Researcher: What surface does the binder cover on this ComF family protein from Chloroflexota? The target sequence is MGAWLCDACQQRAARVAPPFCTRCGDAITTGELCPRCQVTPLRLDCVRSAFYFEGVVRDTIHEFKYNGVTVLAEPLSDLMARYWHDHPLPADVLVPVALHKARLRERGYNQAELLARALGRRIGLPVNTATLVRQRATAPQVELDMQERKRNVEGAFEVHGQELTGRKVLLLDDVCTTAATLDACAAALRDGGVESVAALTLARAR

The starting design, a 68-residue minibinder, is MDEEKLKKFKYYRILLWLMPSMEDEEEAIEFIKKLIKKIGKELGFSEEEIKEIQKIVIKAGKKARKER

Predicted complex (target, then binder):
């Protein structure tokens, strides 16, 4: 009763909580892996997300992503750091998901990079932004089903150089929907010889 | 402050989520003040209106922090 009466309490975000798939982070009822990950495992070691992509979380990410409110990187990275401390992931370097050059030119910044740099300051990890690159613009995915969308991003990322070889990589992005983009990044990173690849996002689809 | 103008401040709900959610209260207050000033100027609010919105959000956020 009392929590529902105050304005701040009405603005609560839906947190992602166990039990969830140890690989992709989707909610499960039994076992350790969702049915999809039992059949076709991701190249990611695990994906975790702090919140569901809905309500005030969705609205905040929208302002951060599309309206240039880049100062939001600081409070959002604070929330991600608190999540990371409660649910640590193996990492010795943070790597933001690369934004395609055309999108970067249009938007003026990579929101995943802003989050990674702010988070790196808060949890004491270095950030690498140059080694994982997005080389191919993918087609708009509105005409594609889920499996076509996964194939559309396959091979879009490359690792240039040796700076991540042998590293425990934590991929960062603002939203995870199907994990297809994160998994394509992980494939490129594994080809580049990384030790492990986990991912942390601020939000995920329910 | 005009209630209709406050409702048009589109970041009100976002700020009520973020201010109580950040770990350090003084850091939260600083970012909230900066964001309200930036957006309030873009929306055409006066300096007096910006300060009033800051006071409202900070007060509500401090109340919410006692609940976490």
């Amino acid at each position: 009763m009392g929590a529902w009466l105050c304005d701040a309490c009405q603005q609560r975000a839906a947190r992602v909580a166990p039990p969830f798939c140890t690989r992709c982070g989707d909610a499960i009822t039994t076992g350790e892996l969702c049915p999809r990950c039992q059949v076709t495992p991701l190249r990611l070691d695990c994906v975790r997300s702090a919140f569901y992509f809905e309500g005030v979380v969705r609205d905040t990410i929208h302002e951060f992503k599309y309206n240039g409110v880049t100062v939001l990187a600081e409070p959002l990275s604070d929330l991600m750091a608190r999540y990371w401390h409660d649910h640590p992931l193996p990492a010795d370097v943070l790597v933001p998901v690369a934004l395609h050059k055309a999108r970067l030119r249009e938007r003026g910044y990579n929101q995943a990079e802003l989050l990674a740099r702010a988070l790196g300051r808060r949890i004491g990890l270095p950030v690498n932004t140059a080694t994982l690159v997005r080389q191919r613009a993918t087609a708009p995915q509105v005409e594609l089903d889920m499996q076509e969308r996964k194939r559309n991003v396959e091979g879009a990322f490359e690792v240039h150089g040796q700076e991540l070889t042998g590293r425990k990589v934590l991929l960062l992005d603002d939203v995870c929907t199907t994990a297809a983009t994160l998994d394509a990044c992980a494939a490129a990173l594994r080809d580049g010889g990384v030790e492990s690849v986990a991912a942390l996002t601020l939000a995920r689809a329910r | 402050m005009d209630e209709e103008k406050l409702k048009k401040f589109k970041y009100y709900r976002i700020l009520l989520w973020l201010m109580p959610s950040m770990e350090d209260e003084e850091e939260a207050i600083e970012f909230i003040k900066k964001l309200i000033k930036k957006i309030g100027k873009e929306l055409g609010f006066s300096e007096e209106e910006i300060k009033e919105i800051q006071k409202i959000v900070i007060k509500a956020g401090k109340k919410a922090r006692k609940e976490r």

Modeller: It covers a mostly helical, hydrophobic patch that includes target F51, V56, V57, P75, L76 and L79, bordered by the charged E63, D78, R82 and R122. The binder's second helix lies across it. The structures and binding effects here all come from prediction, not measurement. Each trial makes substitutions in the working design, meaning the best binder so far, and is compared with it.

Researcher: Is the I14V variant a poorer binder than the starting design?

Modeller: Yes, it is predicted to be far poorer. Binder I14, in the second helix, rests against target T60, and with valine there is no reliable bound structure. Valine is one carbon shorter, so the fit may depend on isoleucine's reach, though that is an inference. I14 stays.

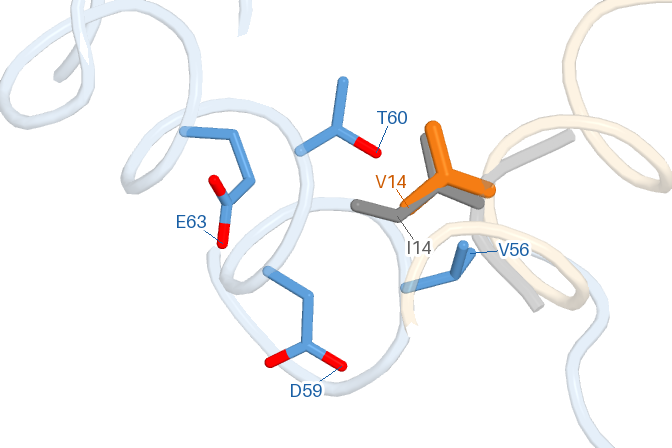
I14V beside target V56, D59, T60 and E63, with the old side chain gray, the new one orange and target residues blue. Dashes in these pictures mark polar contacts in a single prediction; the text goes by what most predictions agree on, which may be fewer bonds.

Researcher: Is R13Y a gain or a loss for binding?

Modeller: A predicted loss. Binder R13, on the same helix, lies against target Q11. Tyrosine replaces a flexible, charged chain with a bulky neutral ring, but the variant's placement is too uncertain to show which difference matters. It is dropped.

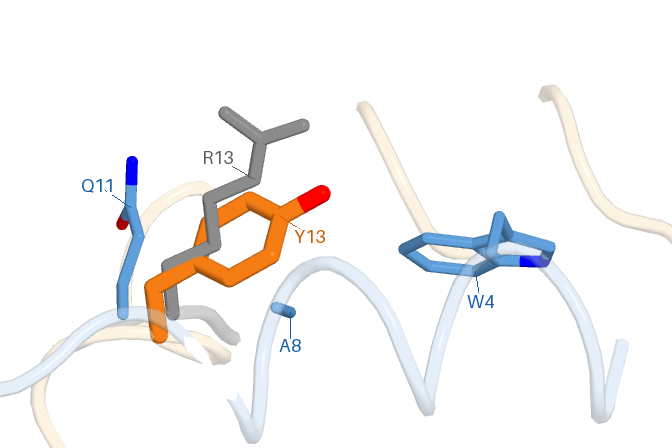
R13Y with target W4, A8 and Q11.

Researcher: True or false: M22Q+F31L would boost affinity.

Modeller: False; computed affinity falls sharply. Binder M22, in a loop, sits against target P75 and D78, while F31, in the third helix, only grazes target V71. One substitution adds polarity and the other removes a ring. With no dependable model of the complex, neither can be singled out, and neither is kept.

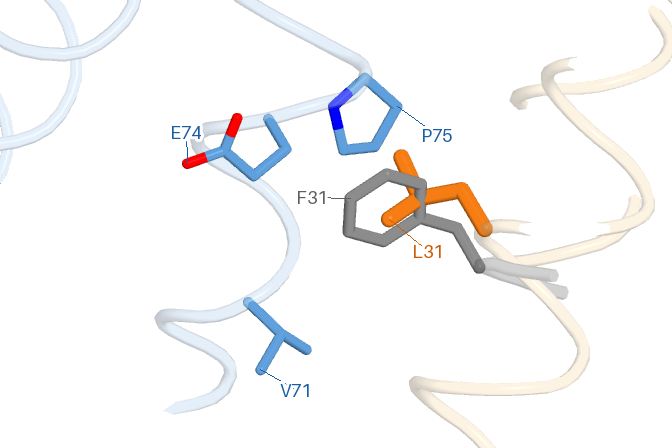
F31L with target V71, E74 and P75.

Researcher: Should P20Y be avoided?

Modeller: No, it boosts predicted binding. Binder P20, in the second helix, has no consistent contact with the target. Tyrosine lies against target R12 and hydrogen-bonds to it, and neighbouring binder S21 gains contact with target L79. A ring bearing a hydroxyl suits arginine, which offers both a flat surface and hydrogen-bond donors. Y20 joins the working design.

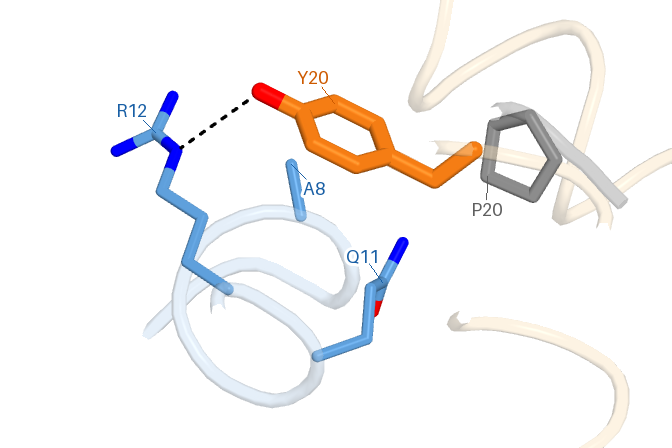
P20Y with target A8, Q11 and R12.

Researcher: True or false: W17F+F31Q makes the binder weaker.

Modeller: False, it is predicted to become stronger. Binder W17 sits in the hydrophobic patch against target A13, F51, V56, V57, T60, L76 and L79. Phenylalanine keeps these except T60 and L76. Binder F31, by now against target V71 and P75, becomes a glutamine that skims E74, P75 and R122, and binder I39 gains target V69.

The smaller ring may sit more comfortably, or glutamine may suit the charged rim, but the pair cannot separate these ideas. Both are carried forward.

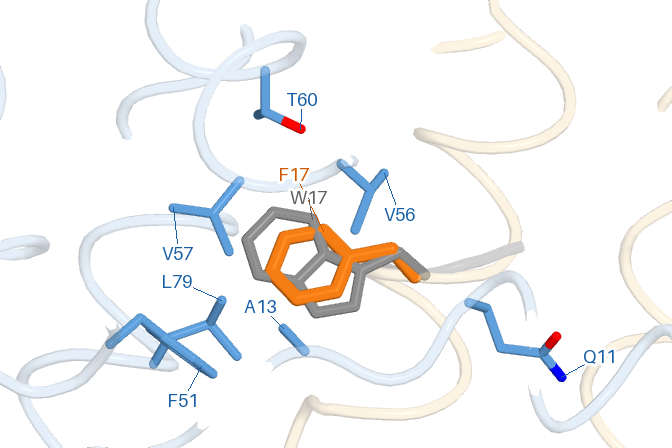
W17F with target A13, F51, V56, V57, T60 and L79.

Researcher: Is the F17A+L35I variant a poorer binder than the working design?

Modeller: Yes, poorer in the prediction. Alanine retains only target V56 from the ring's contacts. Binder position 35, in the third helix, trades target L72 for P75 while keeping V71. The binder's first helix picks up target W4, but the salt bridges from binder K10 to target E63 and binder E27 to target R122 disappear, as does binder E23's backbone hydrogen bond with target D78. Emptying the hydrophobic patch is a plausible cause, although the substitutions come together. Neither is kept.

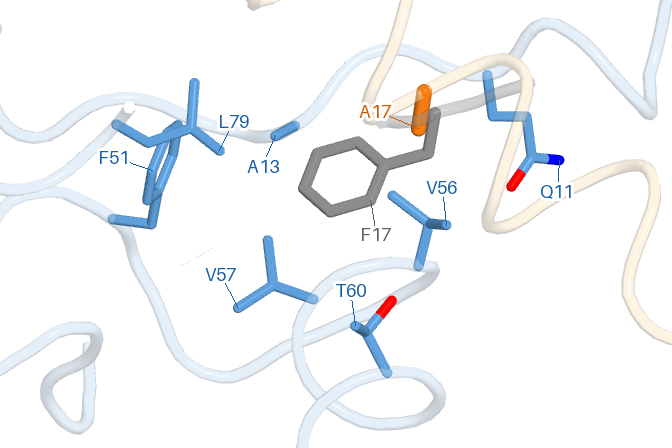
F17A with target A13, F51, V56, V57 and L79.

Researcher: Is R13P+A64L a gain or a loss?

Modeller: The predictions call it a gain. Binder position 13 brushes target Q11 and V56 both before and after. Position 64, in the fourth helix, goes from no regular contact to a light touch on Q11. Such small changes do not explain the result. Proline restricts the backbone and leucine adds hydrophobic bulk, so either might act through the binder's shape. Both enter the working design.

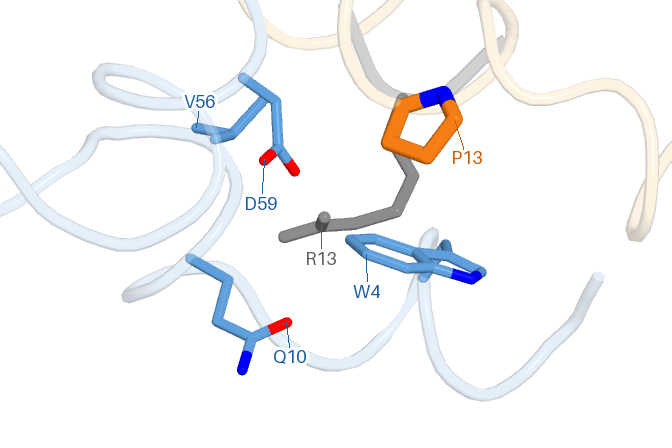
R13P with target W4, Q10, V56 and D59.

Researcher: True or false: P13Y would raise affinity.

Modeller: False; predicted affinity drops a long way. In place of proline's light contact with target Q11 and V56, tyrosine presses against target W4 and D7, while binder L16 loses Q11. Tyrosine has now fared worse than both arginine and proline here, which suggests that its ring is hard to accommodate even when it finds partners. P13 stays.

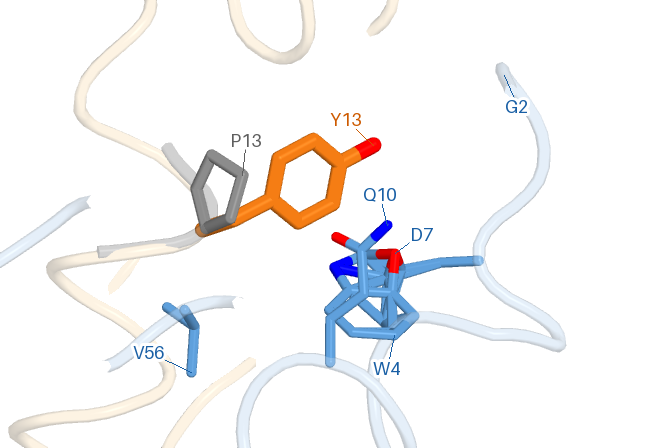
P13Y with target W4, D7, Q10 and V56.

Researcher: Should L35I on its own be avoided?

Modeller: No, modelled binding improves. Binder L35 touches target V71 and L72, whereas isoleucine touches only V71, so the contacts do not account for the gain. Branching nearer the backbone may simply fit this hydrophobic spot better. The result also points to F17A as the trouble in the earlier pair, although the working design has changed since. I35 is kept.

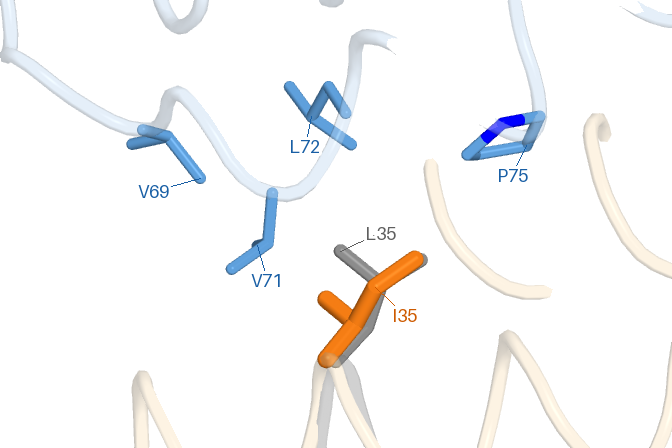
L35I with target V69, V71, L72 and P75.

Researcher: True or false: L18M+Q31E weakens the binder.

Modeller: True, it is expected to be much weaker. Binder position 18, in the second helix, lies against target P75 as either leucine or methionine. Binder Q31 only skims target E74 and P75, while glutamate sits more closely against both, putting its negative charge beside that of E74. Repulsion is possible, but this trial cannot assign the blame. The pair is dropped.

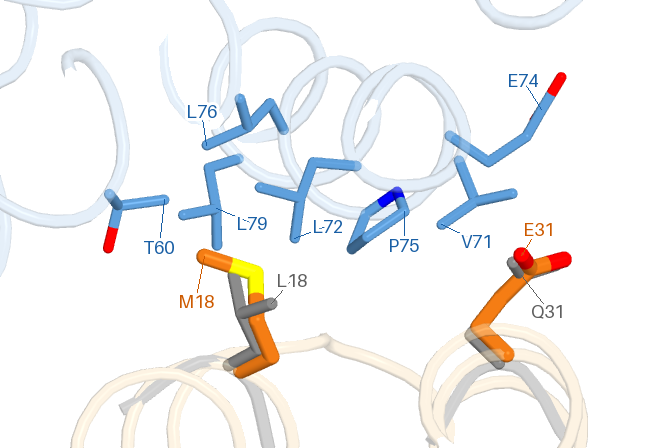
L18M+Q31E with target V71, L72, E74, P75 and L76.

Researcher: Is L18M alone a poorer binder than the working design?

Modeller: Yes, far poorer by prediction. Methionine keeps leucine's contact with target P75 and even adds L76, so lost contact is not the explanation. Perhaps compact, branched leucine fits better than a longer, more flexible chain. Since L18M is enough for a large loss, the previous trial says little about Q31E. L18 stays.

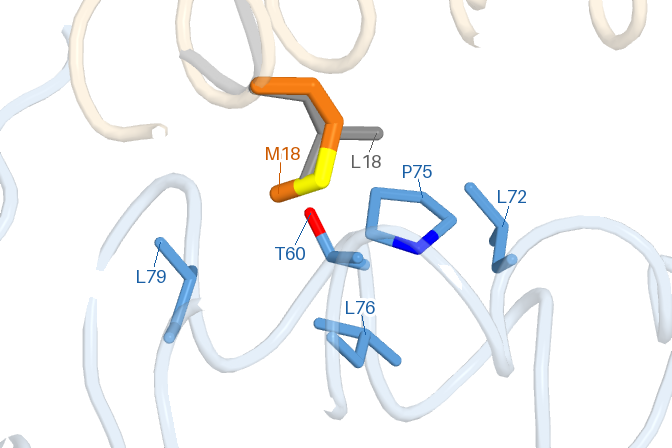
L18M with target L72, P75, L76 and L79.

Researcher: Is K37E a gain or a loss?

Modeller: Seemingly neither; the predictions make it a wash. Binder position 37, in the third helix, has no lasting target contact with either side chain, which probably explains why reversing its charge matters so little. The working design keeps K37.

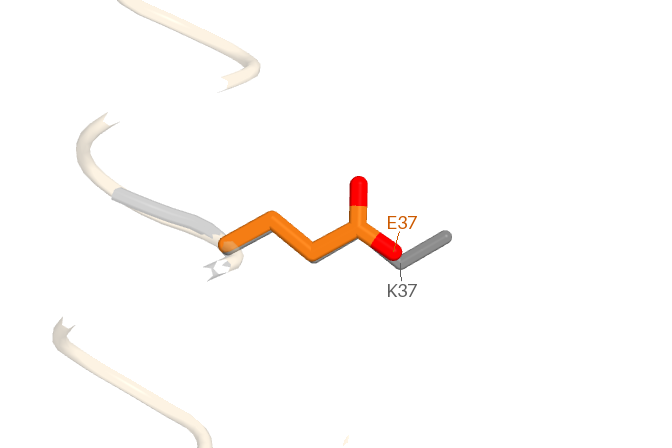
K37E, with no target residue close enough to be drawn.

Researcher: True or false: L16V would boost affinity.

Modeller: False; computed affinity goes down. Binder L16, in the second helix, has no stable target contact in the current model. Valine meets target Q11, and binder I35 adds target L72 and P75, but binder F17 loses target F51. Valine is less suited to helices than leucine and may disturb the seating of the ring next door. L16 stays.

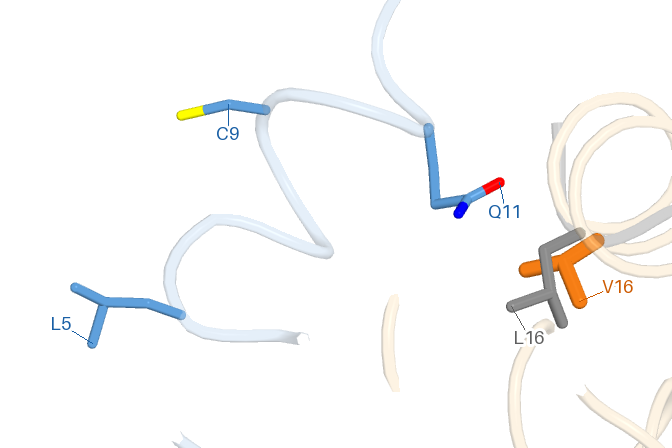
L16V with target L5, C9 and Q11.

Researcher: Should F45L be avoided?

Modeller: Not necessarily; it is predicted to be neutral. Binder position 45 lies in a loop, and neither phenylalanine nor leucine engages the target. The smaller hydrophobic side chain appears to be tolerated, but with no advantage it is not adopted.

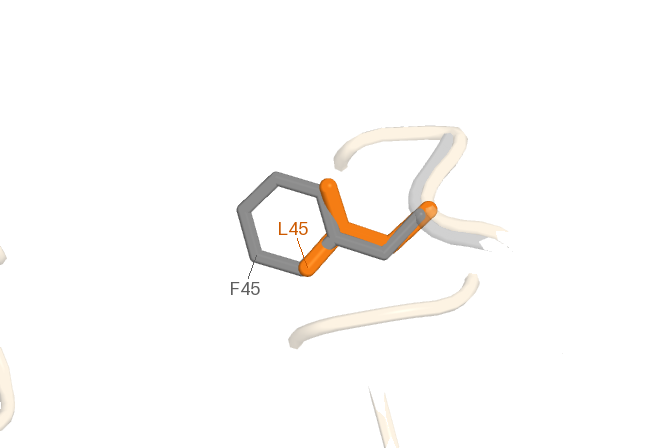
F45L, with no target residue near enough to be shown.

Researcher: True or false: E3Q+Y12H makes the binder weaker.

Modeller: False; its predicted binding barely shifts. Neither binder E3, in the first helix, nor Y12, in the second, has a persistent target contact. Glutamine grazes target M1, and histidine lies against target W4, with hydrogen bonding that includes its backbone. Binder I56 also reaches M1, but the salt bridge from binder K10 to target E63 is lost. These changes may cancel, and the pair is not kept.

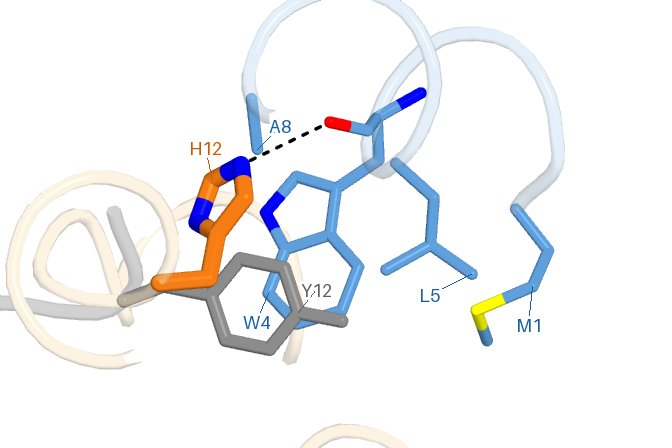
Y12H with target M1, W4, L5 and A8.

Researcher: Is the Y12F+E27R variant a poorer binder than the working design?

Modeller: No, the predictions make it about equivalent. Binder F12 gains target W4 and L5, and binder E3, L6 and K7 also meet W4. In the third helix, binder E27 has a salt bridge with target R122 but sits near the like-charged D78. Arginine reverses this, pairing with D78 while facing R122, so one attraction and one repulsion remain. Binder K10 loses its bridge to target E63, and binder E23 its backbone hydrogen bond with D78. Gains and losses may again balance, and neither substitution is kept.

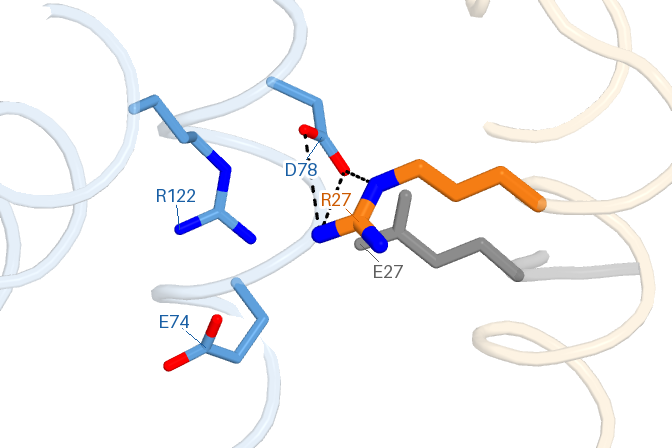
E27R with target E74, D78 and R122.

Researcher: Which design is best overall?

Modeller: The one carrying R13P+W17F+P20Y+F31Q+L35I+A64L. It is predicted to bind far better than the start, with a confidently modelled interface. Its sequence is MDEEKLKKFKYYPILLFLMYSMEDEEEAIEQIKKIIKKIGKELGFSEEEIKEIQKIVIKAGKKLRKER

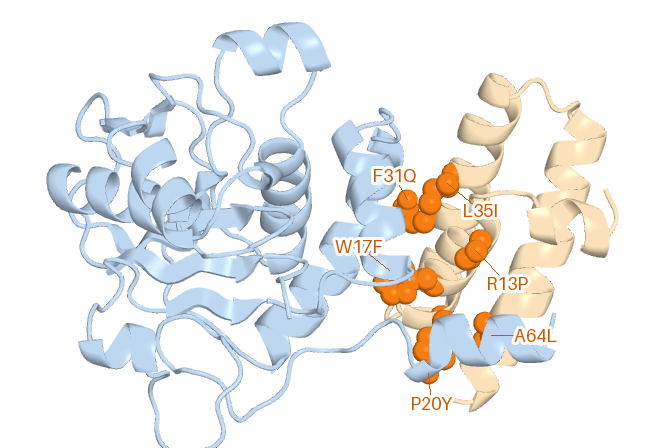
The final complex, with the target pale blue, the binder pale orange and side chains that differ from the start as orange spheres.

Researcher: What does this target want from a binder?

Modeller: The predictions favor a closely fitted hydrophobic centre: an aromatic ring at binder position 17 against target A13, F51, V56, V57 and L79, isoleucine at 14 against D59 and T60, leucine at 18 against P75, and isoleucine at 35 against V71. They also favor tyrosine over proline at 20, although its contact with target R12 is not evident in the final model. F17, Q31, P13 and L64 arrive in pairs, so their individual value is uncertain.

Around that centre, the favored design uses complementary polar groups. Binder K10 and Y11 meet target E63, binder S21 and E23 meet target R82, and binder E27 pairs with target R122, while binder M22 covers target P75 and D78.

The predictions argue against valine at binder positions 14 and 16, methionine at 18, tyrosine at 13, the M22Q+F31L pair and probably alanine at 17. Positions 37 and 45 tolerate the substitutions tried. Extra contact with target W4 is no guarantee of improvement, and at the centre the predictions appear to reward side-chain shape more than added contact.